User: A tyrosine sits on a strand of the site, among isoleucines and basic side chains. What can an antibody do with that surface? The target is the bacterial large ribosomal subunit protein bL17.

Target sequence: MRHKKLSRRFSRTSSHRQAMMRNLAISLIEHEIIKTTVEKGKELRRFLEPLITKSKNDTLHSRRTVLSKLNSNSAVSKLFGDIGPRFSETNGGYLRVIKAGFREGDKADICYIELTNRPDPEQLDSSDSEVVAEESN

Starting Fv: VH: EVQLQESGPGLVKPSETLSLTCTVSGFSIRGYAMSWVRQPPGKGLEWLGVMFLDGDTAYNSVFKSRLTISKDNSKNQVSLKLSSVTAADTAVYYCARLWPSVNKKAYWGQGTLVTVSS VL: DIVLTQSPDSLAVSLGERATINCRASESLDDDGDDELHWFQQKPGQPPKLLIYRDSNRASGIPDRFSGSGSRTDFTLTISSLQAEDVAVYYCHQYINSYPTFGGGTKVEIK

Advisor: That tyrosine, Y112, offers a ring for packing and a hydroxyl for hydrogen bonding. Every structure and outcome here is a computer prediction, with no binding measured. HC and LC mark the antibody's heavy and light chains, each numbered sequentially, and residues without a chain label are the target's.

User: What does HC D54P do to the starting design?

Advisor: The modelled interaction gets much weaker. In CDR-H2, HC D54 forms a salt bridge with K35 and both hydrogen-bonds to and rests against Y112. Proline has no charge and restricts the backbone, which may explain why the complex can no longer be placed reliably.

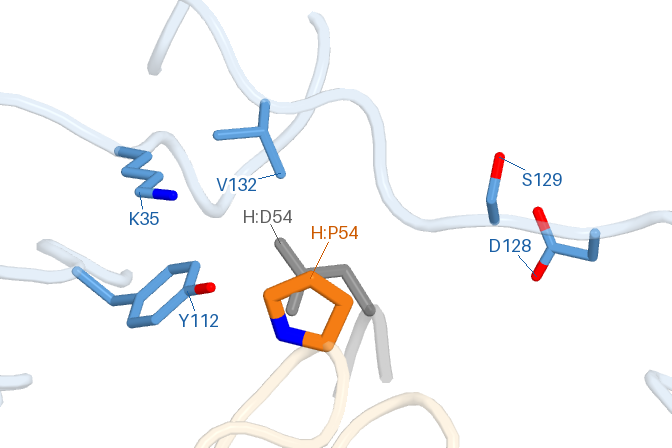
HC D54P near target K35 and Y112, with the old side chain gray, the new one orange and target residues blue. Only one of the repeated predictions is pictured each time, with dashes for its possible hydrogen bonds; the description keeps to bonds found in a majority of the models.

User: And LC R54K?

Advisor: It is predicted to be harmless, with no real gain. The CDR-L2 arginine lies near R96, another positive charge, while lysine only grazes G93. The starting sequence remains the working design.

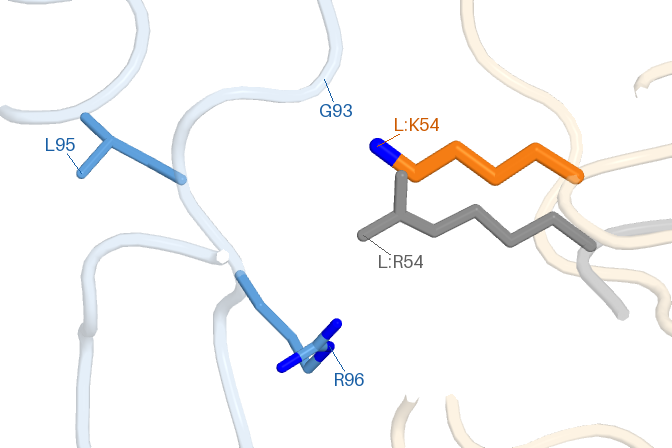
LC R54K with target G93, L95 and R96.

User: What about HC F27E + G55F + D56G + LC R54Q?

Advisor: This design ranks lower. None of the new residues keeps a lasting hold on the target, and HC D56's salt bridges to K35 and R103 disappear. The pose moves, and LC D31 trades R45 for K99. Losing the CDR-H2 acid may contribute, but no mutation is isolated.

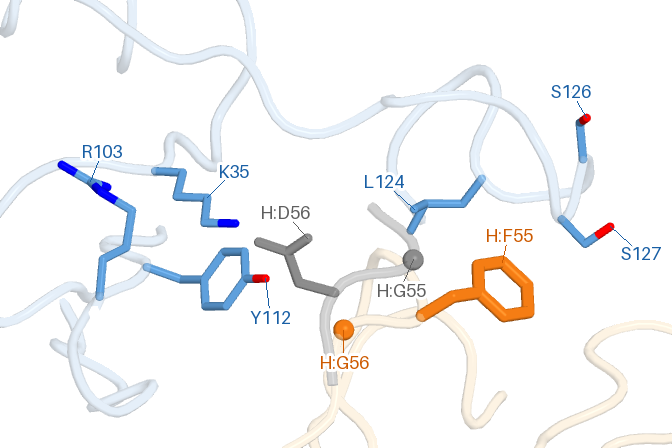
HC D56G and G55F with target K35, R103 and Y112.

User: How does HC D56L + LC R54H fare?

Advisor: Its rank is essentially unchanged, so the working design stays. Leucine gives up the salt bridges but lies against R103 and Y112, while histidine stays clear of the target. HC R30 also reaches P121, and LC D31 pairs with K99. Packing can apparently stand in for charge at HC 56, at least in this combination.

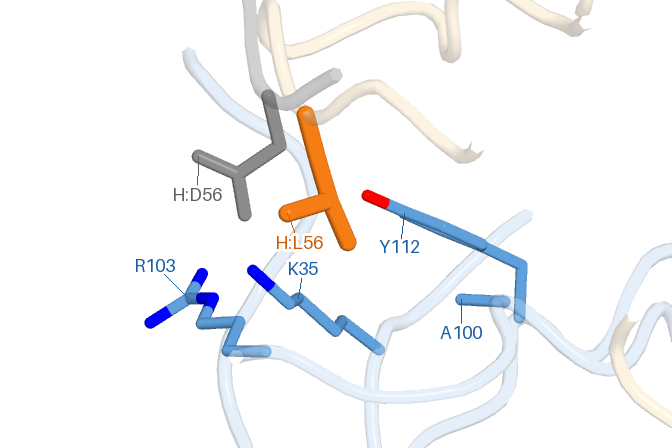
HC D56L with target K35, A100, R103 and Y112.

User: What happens with HC G31R?

Advisor: The modelled interaction gets stronger, and this becomes the working design. The CDR-H1 residue keeps its backbone hydrogen bond to R118, and the pose adjusts. Arginine also brings a positive charge close to R118, which would normally repel, so its contacts don't explain the gain.

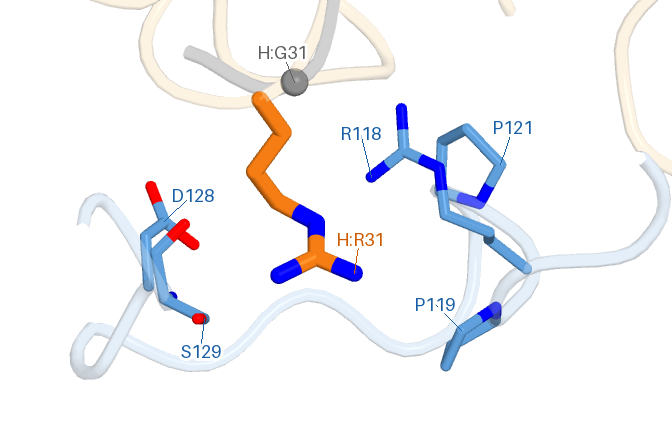
HC G31R with target R118, P119 and P121.

User: On that background, what about HC D54G?

Advisor: It is predicted to be harmful. Glycine hydrogen-bonds to Y112 through its backbone but cannot pair with K35. In the altered pose, HC D56 also bonds to Y112, while HC V102 leaves N117. Glycine and proline both remove the carboxylate, suggesting that its salt bridge matters.

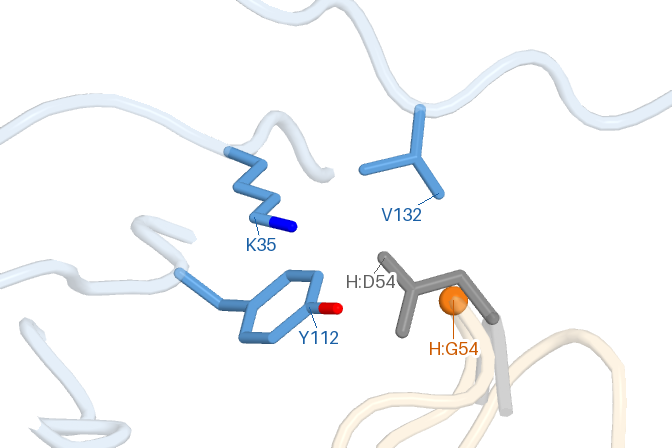
HC D54G with target K35 and Y112.

User: And HC W99F?

Advisor: The modelled interaction holds steady, and the working design keeps tryptophan. Either ring sits against R96 and I98 from CDR-H3, so the smaller aromatic seems sufficient. New contacts from LC R54 to the G93 backbone and from LC Y95 to I98 bring no net benefit.

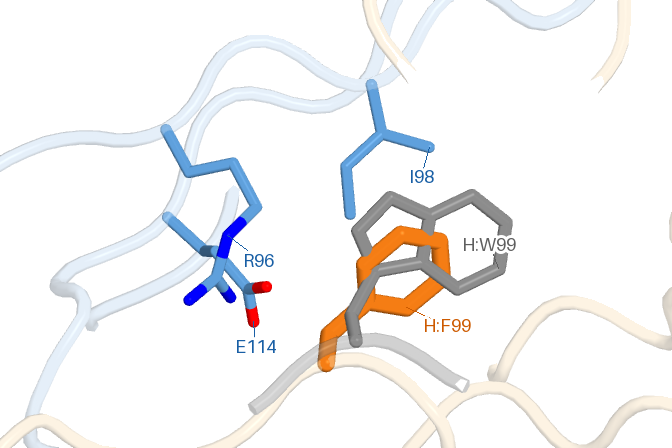
HC W99F with target R96, I98 and E114.

User: What comes of HC F27W + D56E + S101G + LC Y95F?

Advisor: The combination ranks lower. Tryptophan still meets P121, glutamate still pairs with K35, glycine still skims T116, and LC F95 still lies against R96. HC Y32 even gains a hydrogen bond to the R118 backbone. The contacts leave this decline unexplained.

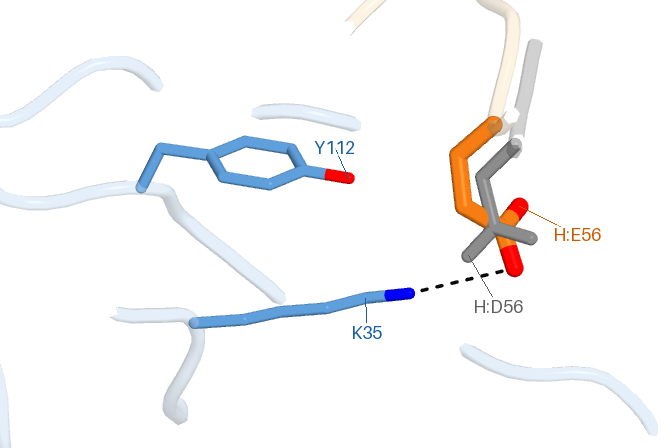
HC D56E with target K35 and Y112.

User: What if HC D54P + W99F come together?

Advisor: The modelled interaction gets weaker. Phenylalanine keeps the contacts with R96 and I98, but proline loses K35 and only brushes Y112 and E130. HC D56 picks up a hydrogen bond to Y112. Since HC W99F alone is neutral, the proline is the likely cause.

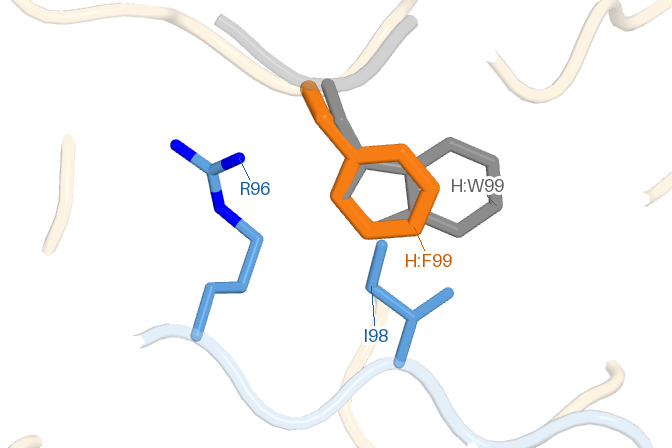
HC W99F with target R96 and I98.

User: How about HC A33F + A58N + V102K + LC S98G?

Advisor: This set is predicted to be helpful and becomes the working design. HC A33 has no stable contact, whereas phenylalanine reaches I33, I98 and Y112, a hydrophobic patch well suited to a ring. HC N58 hydrogen-bonds to the K99 backbone, where alanine merely grazes A100.

HC K102 sits more loosely along N117 to D120 than valine does on N117 and R118, and LC G98 lightly touches I98 and K99. As the pose moves, HC R31 bonds to the backbone of target H31, and LC D32 loses R46. Covering the patch is a plausible reason for the gain, but the credit belongs to the whole set.

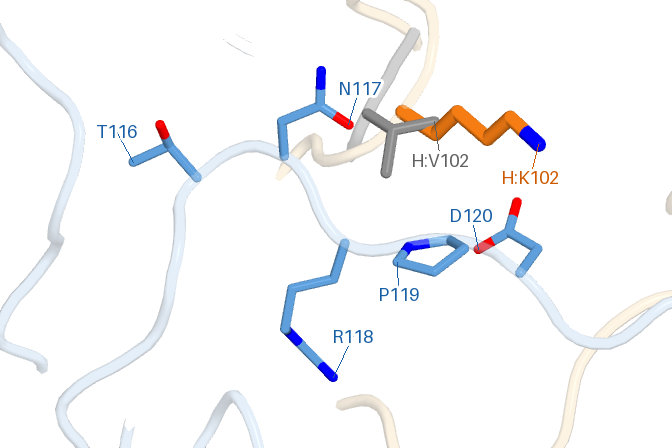
HC V102K with the target stretch from T116 to D120.

User: What does HC N103S + LC Y99S do?

Advisor: It ranks higher, and both mutations join the working design. Neither original residue holds the target, and of the serines only HC S103 brushes it, at D120. Elsewhere, LC D32 regains its salt bridge to R46 and LC N97 hydrogen-bonds to K99, while HC N58 loses its bond there. The smaller side chains may help indirectly, by letting neighboring loops settle.

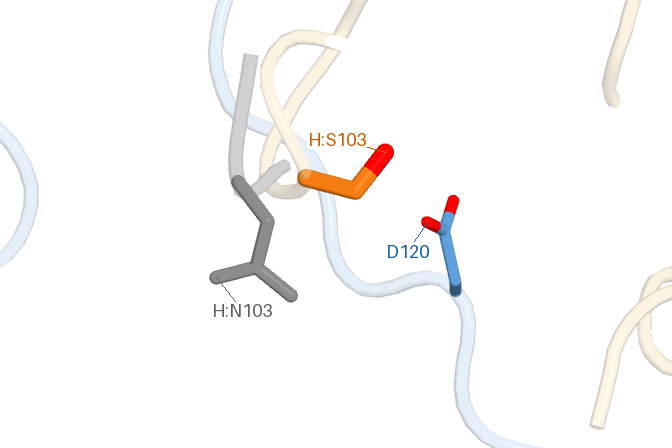
HC N103S with target D120.

User: And HC R30K + F52T + D54S + S101D?

Advisor: The modelled interaction gets far weaker. HC F52 spans I98, A100 and Y112, but threonine reaches only Y112. HC S54 hydrogen-bonds to Y112 instead of pairing with K35, HC D101 lacks serine's bond to the R118 backbone, and HC K30 loses a faint touch on E130.

The pose changes too, taking HC F33 off I33 and HC Y32 off R118. The blame can't be divided, but hydroxyls on Y112 appear a poor exchange for ring packing and a salt bridge.

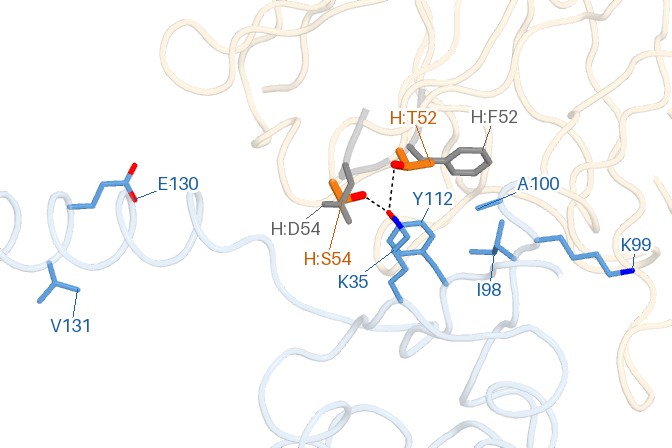
HC F52T and D54S with target K35, I98, A100 and Y112.

User: What about HC R30V + R31H + K102R + S103G?

Advisor: That design ranks much lower. Histidine keeps the backbone bond to R118 but loses arginine's bond to the backbone of target H31. HC V30 and HC G103 drop light contacts with E130 and D120. HC R102 stays on N117 and adds a backbone bond to T116 in a displaced pose. Removing HC R31 may matter, given its earlier benefit, though it isn't isolated here.

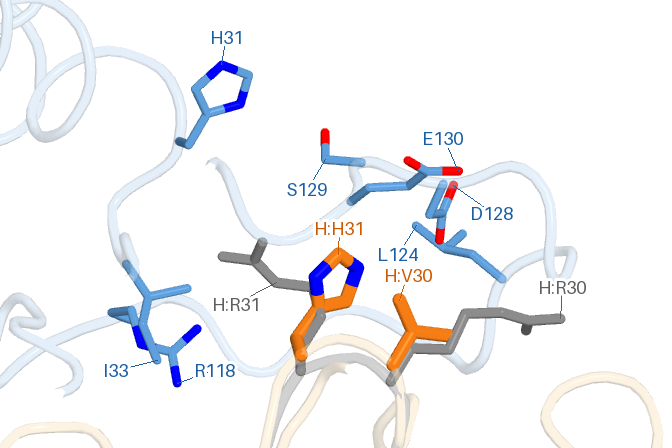
HC R31H and R30V with target H31, R118 and E130.

User: How does HC N58W + LC D32Y turn out?

Advisor: The pair is predicted to be very harmful. Tryptophan settles against A100 and G101, where asparagine only skims K99. In CDR-L1, tyrosine leans on R45 but cannot replace aspartate's salt bridges to R45 and R46. That basic helix probably prefers an acid, although the bulky tryptophan may share the blame.

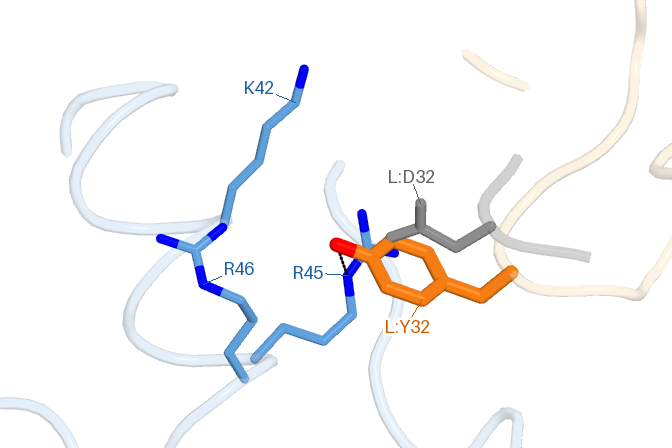
LC D32Y with target K42, R45 and R46, the old binder laid onto the new pose.

User: And HC K104Q?

Advisor: It ranks lower. Neither side chain at this CDR-H3 position makes lasting contact with the target. HC K102 comes off N117 while LC Y95 meets R96, so the lysine may act indirectly, through loop shape or charge.

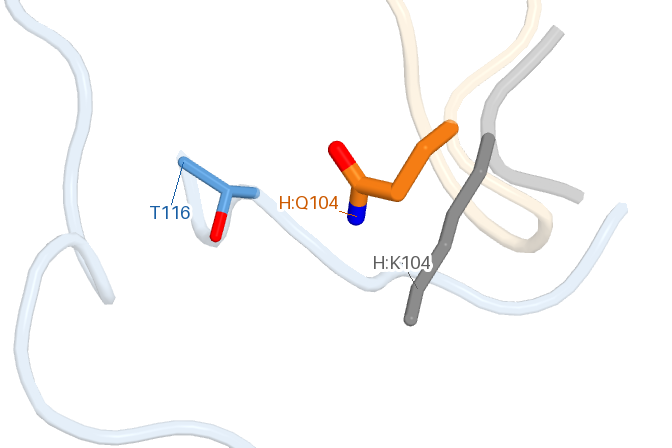
HC K104Q with target T116.

User: What about HC W99F + K104Q?

Advisor: The modelled interaction gets weaker here too. HC F99 keeps I98 and meets R96 through a backbone hydrogen bond, and glutamine now lies against R118. HC S101 switches its bond from R118 to T116, while LC D32 loses R46. With or without a target contact, glutamine seems a poorer fit than lysine.

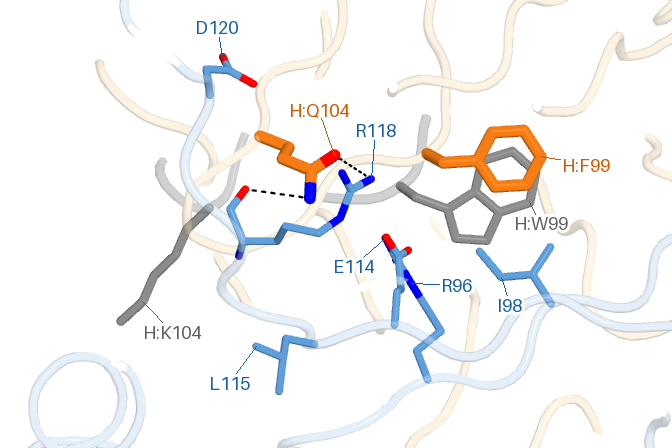
HC W99F and K104Q with target R96, I98 and R118.

User: Which design is best overall?

Advisor: The working design, carrying HC G31R + A33F + A58N + V102K + N103S + LC S98G + Y99S. It ranks far higher than the start, and its interface is predicted with confidence.

Final Fv: VH: EVQLQESGPGLVKPSETLSLTCTVSGFSIRRYFMSWVRQPPGKGLEWLGVMFLDGDTNYNSVFKSRLTISKDNSKNQVSLKLSSVTAADTAVYYCARLWPSKSKKAYWGQGTLVTVSS VL: DIVLTQSPDSLAVSLGERATINCRASESLDDDGDDELHWFQQKPGQPPKLLIYRDSNRASGIPDRFSGSGSRTDFTLTISSLQAEDVAVYYCHQYINGSPTFGGGTKVEIK

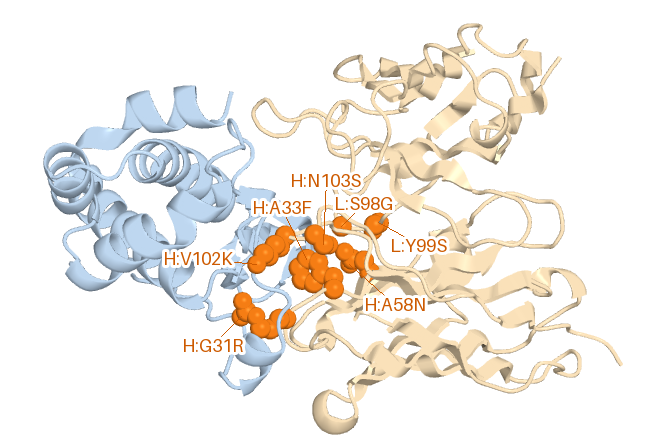
The final complex, with the target pale blue, the binder pale orange and side chains that differ from the start as orange spheres.

User: So what does this target want from a binder?

Advisor: The predictions favor a hydrophobic center with acids at its edges. HC F33, F52 and L53 cover I33, I98, A100 and Y112, while an aromatic at HC 99 meets R96 and I98. HC D54 pairs with K35, and HC 56 seems more tolerant, accepting leucine in one combination. LC D31 and D32 answer the basic K42, R45 and R46.

Along the loop from R118 to D120, the favored design uses hydrogen bonds from HC R31, Y32 and S101, plus a salt bridge from HC R97 to D120. Arginine is preferred to glycine at HC 31, and lysine to glutamine at HC 104, though neither preference has a clear explanation in the contacts.

The predictions argue against proline or glycine at HC 54. On evidence from combined mutations only, they also discourage shrinking HC F52 or removing the charge of LC D32.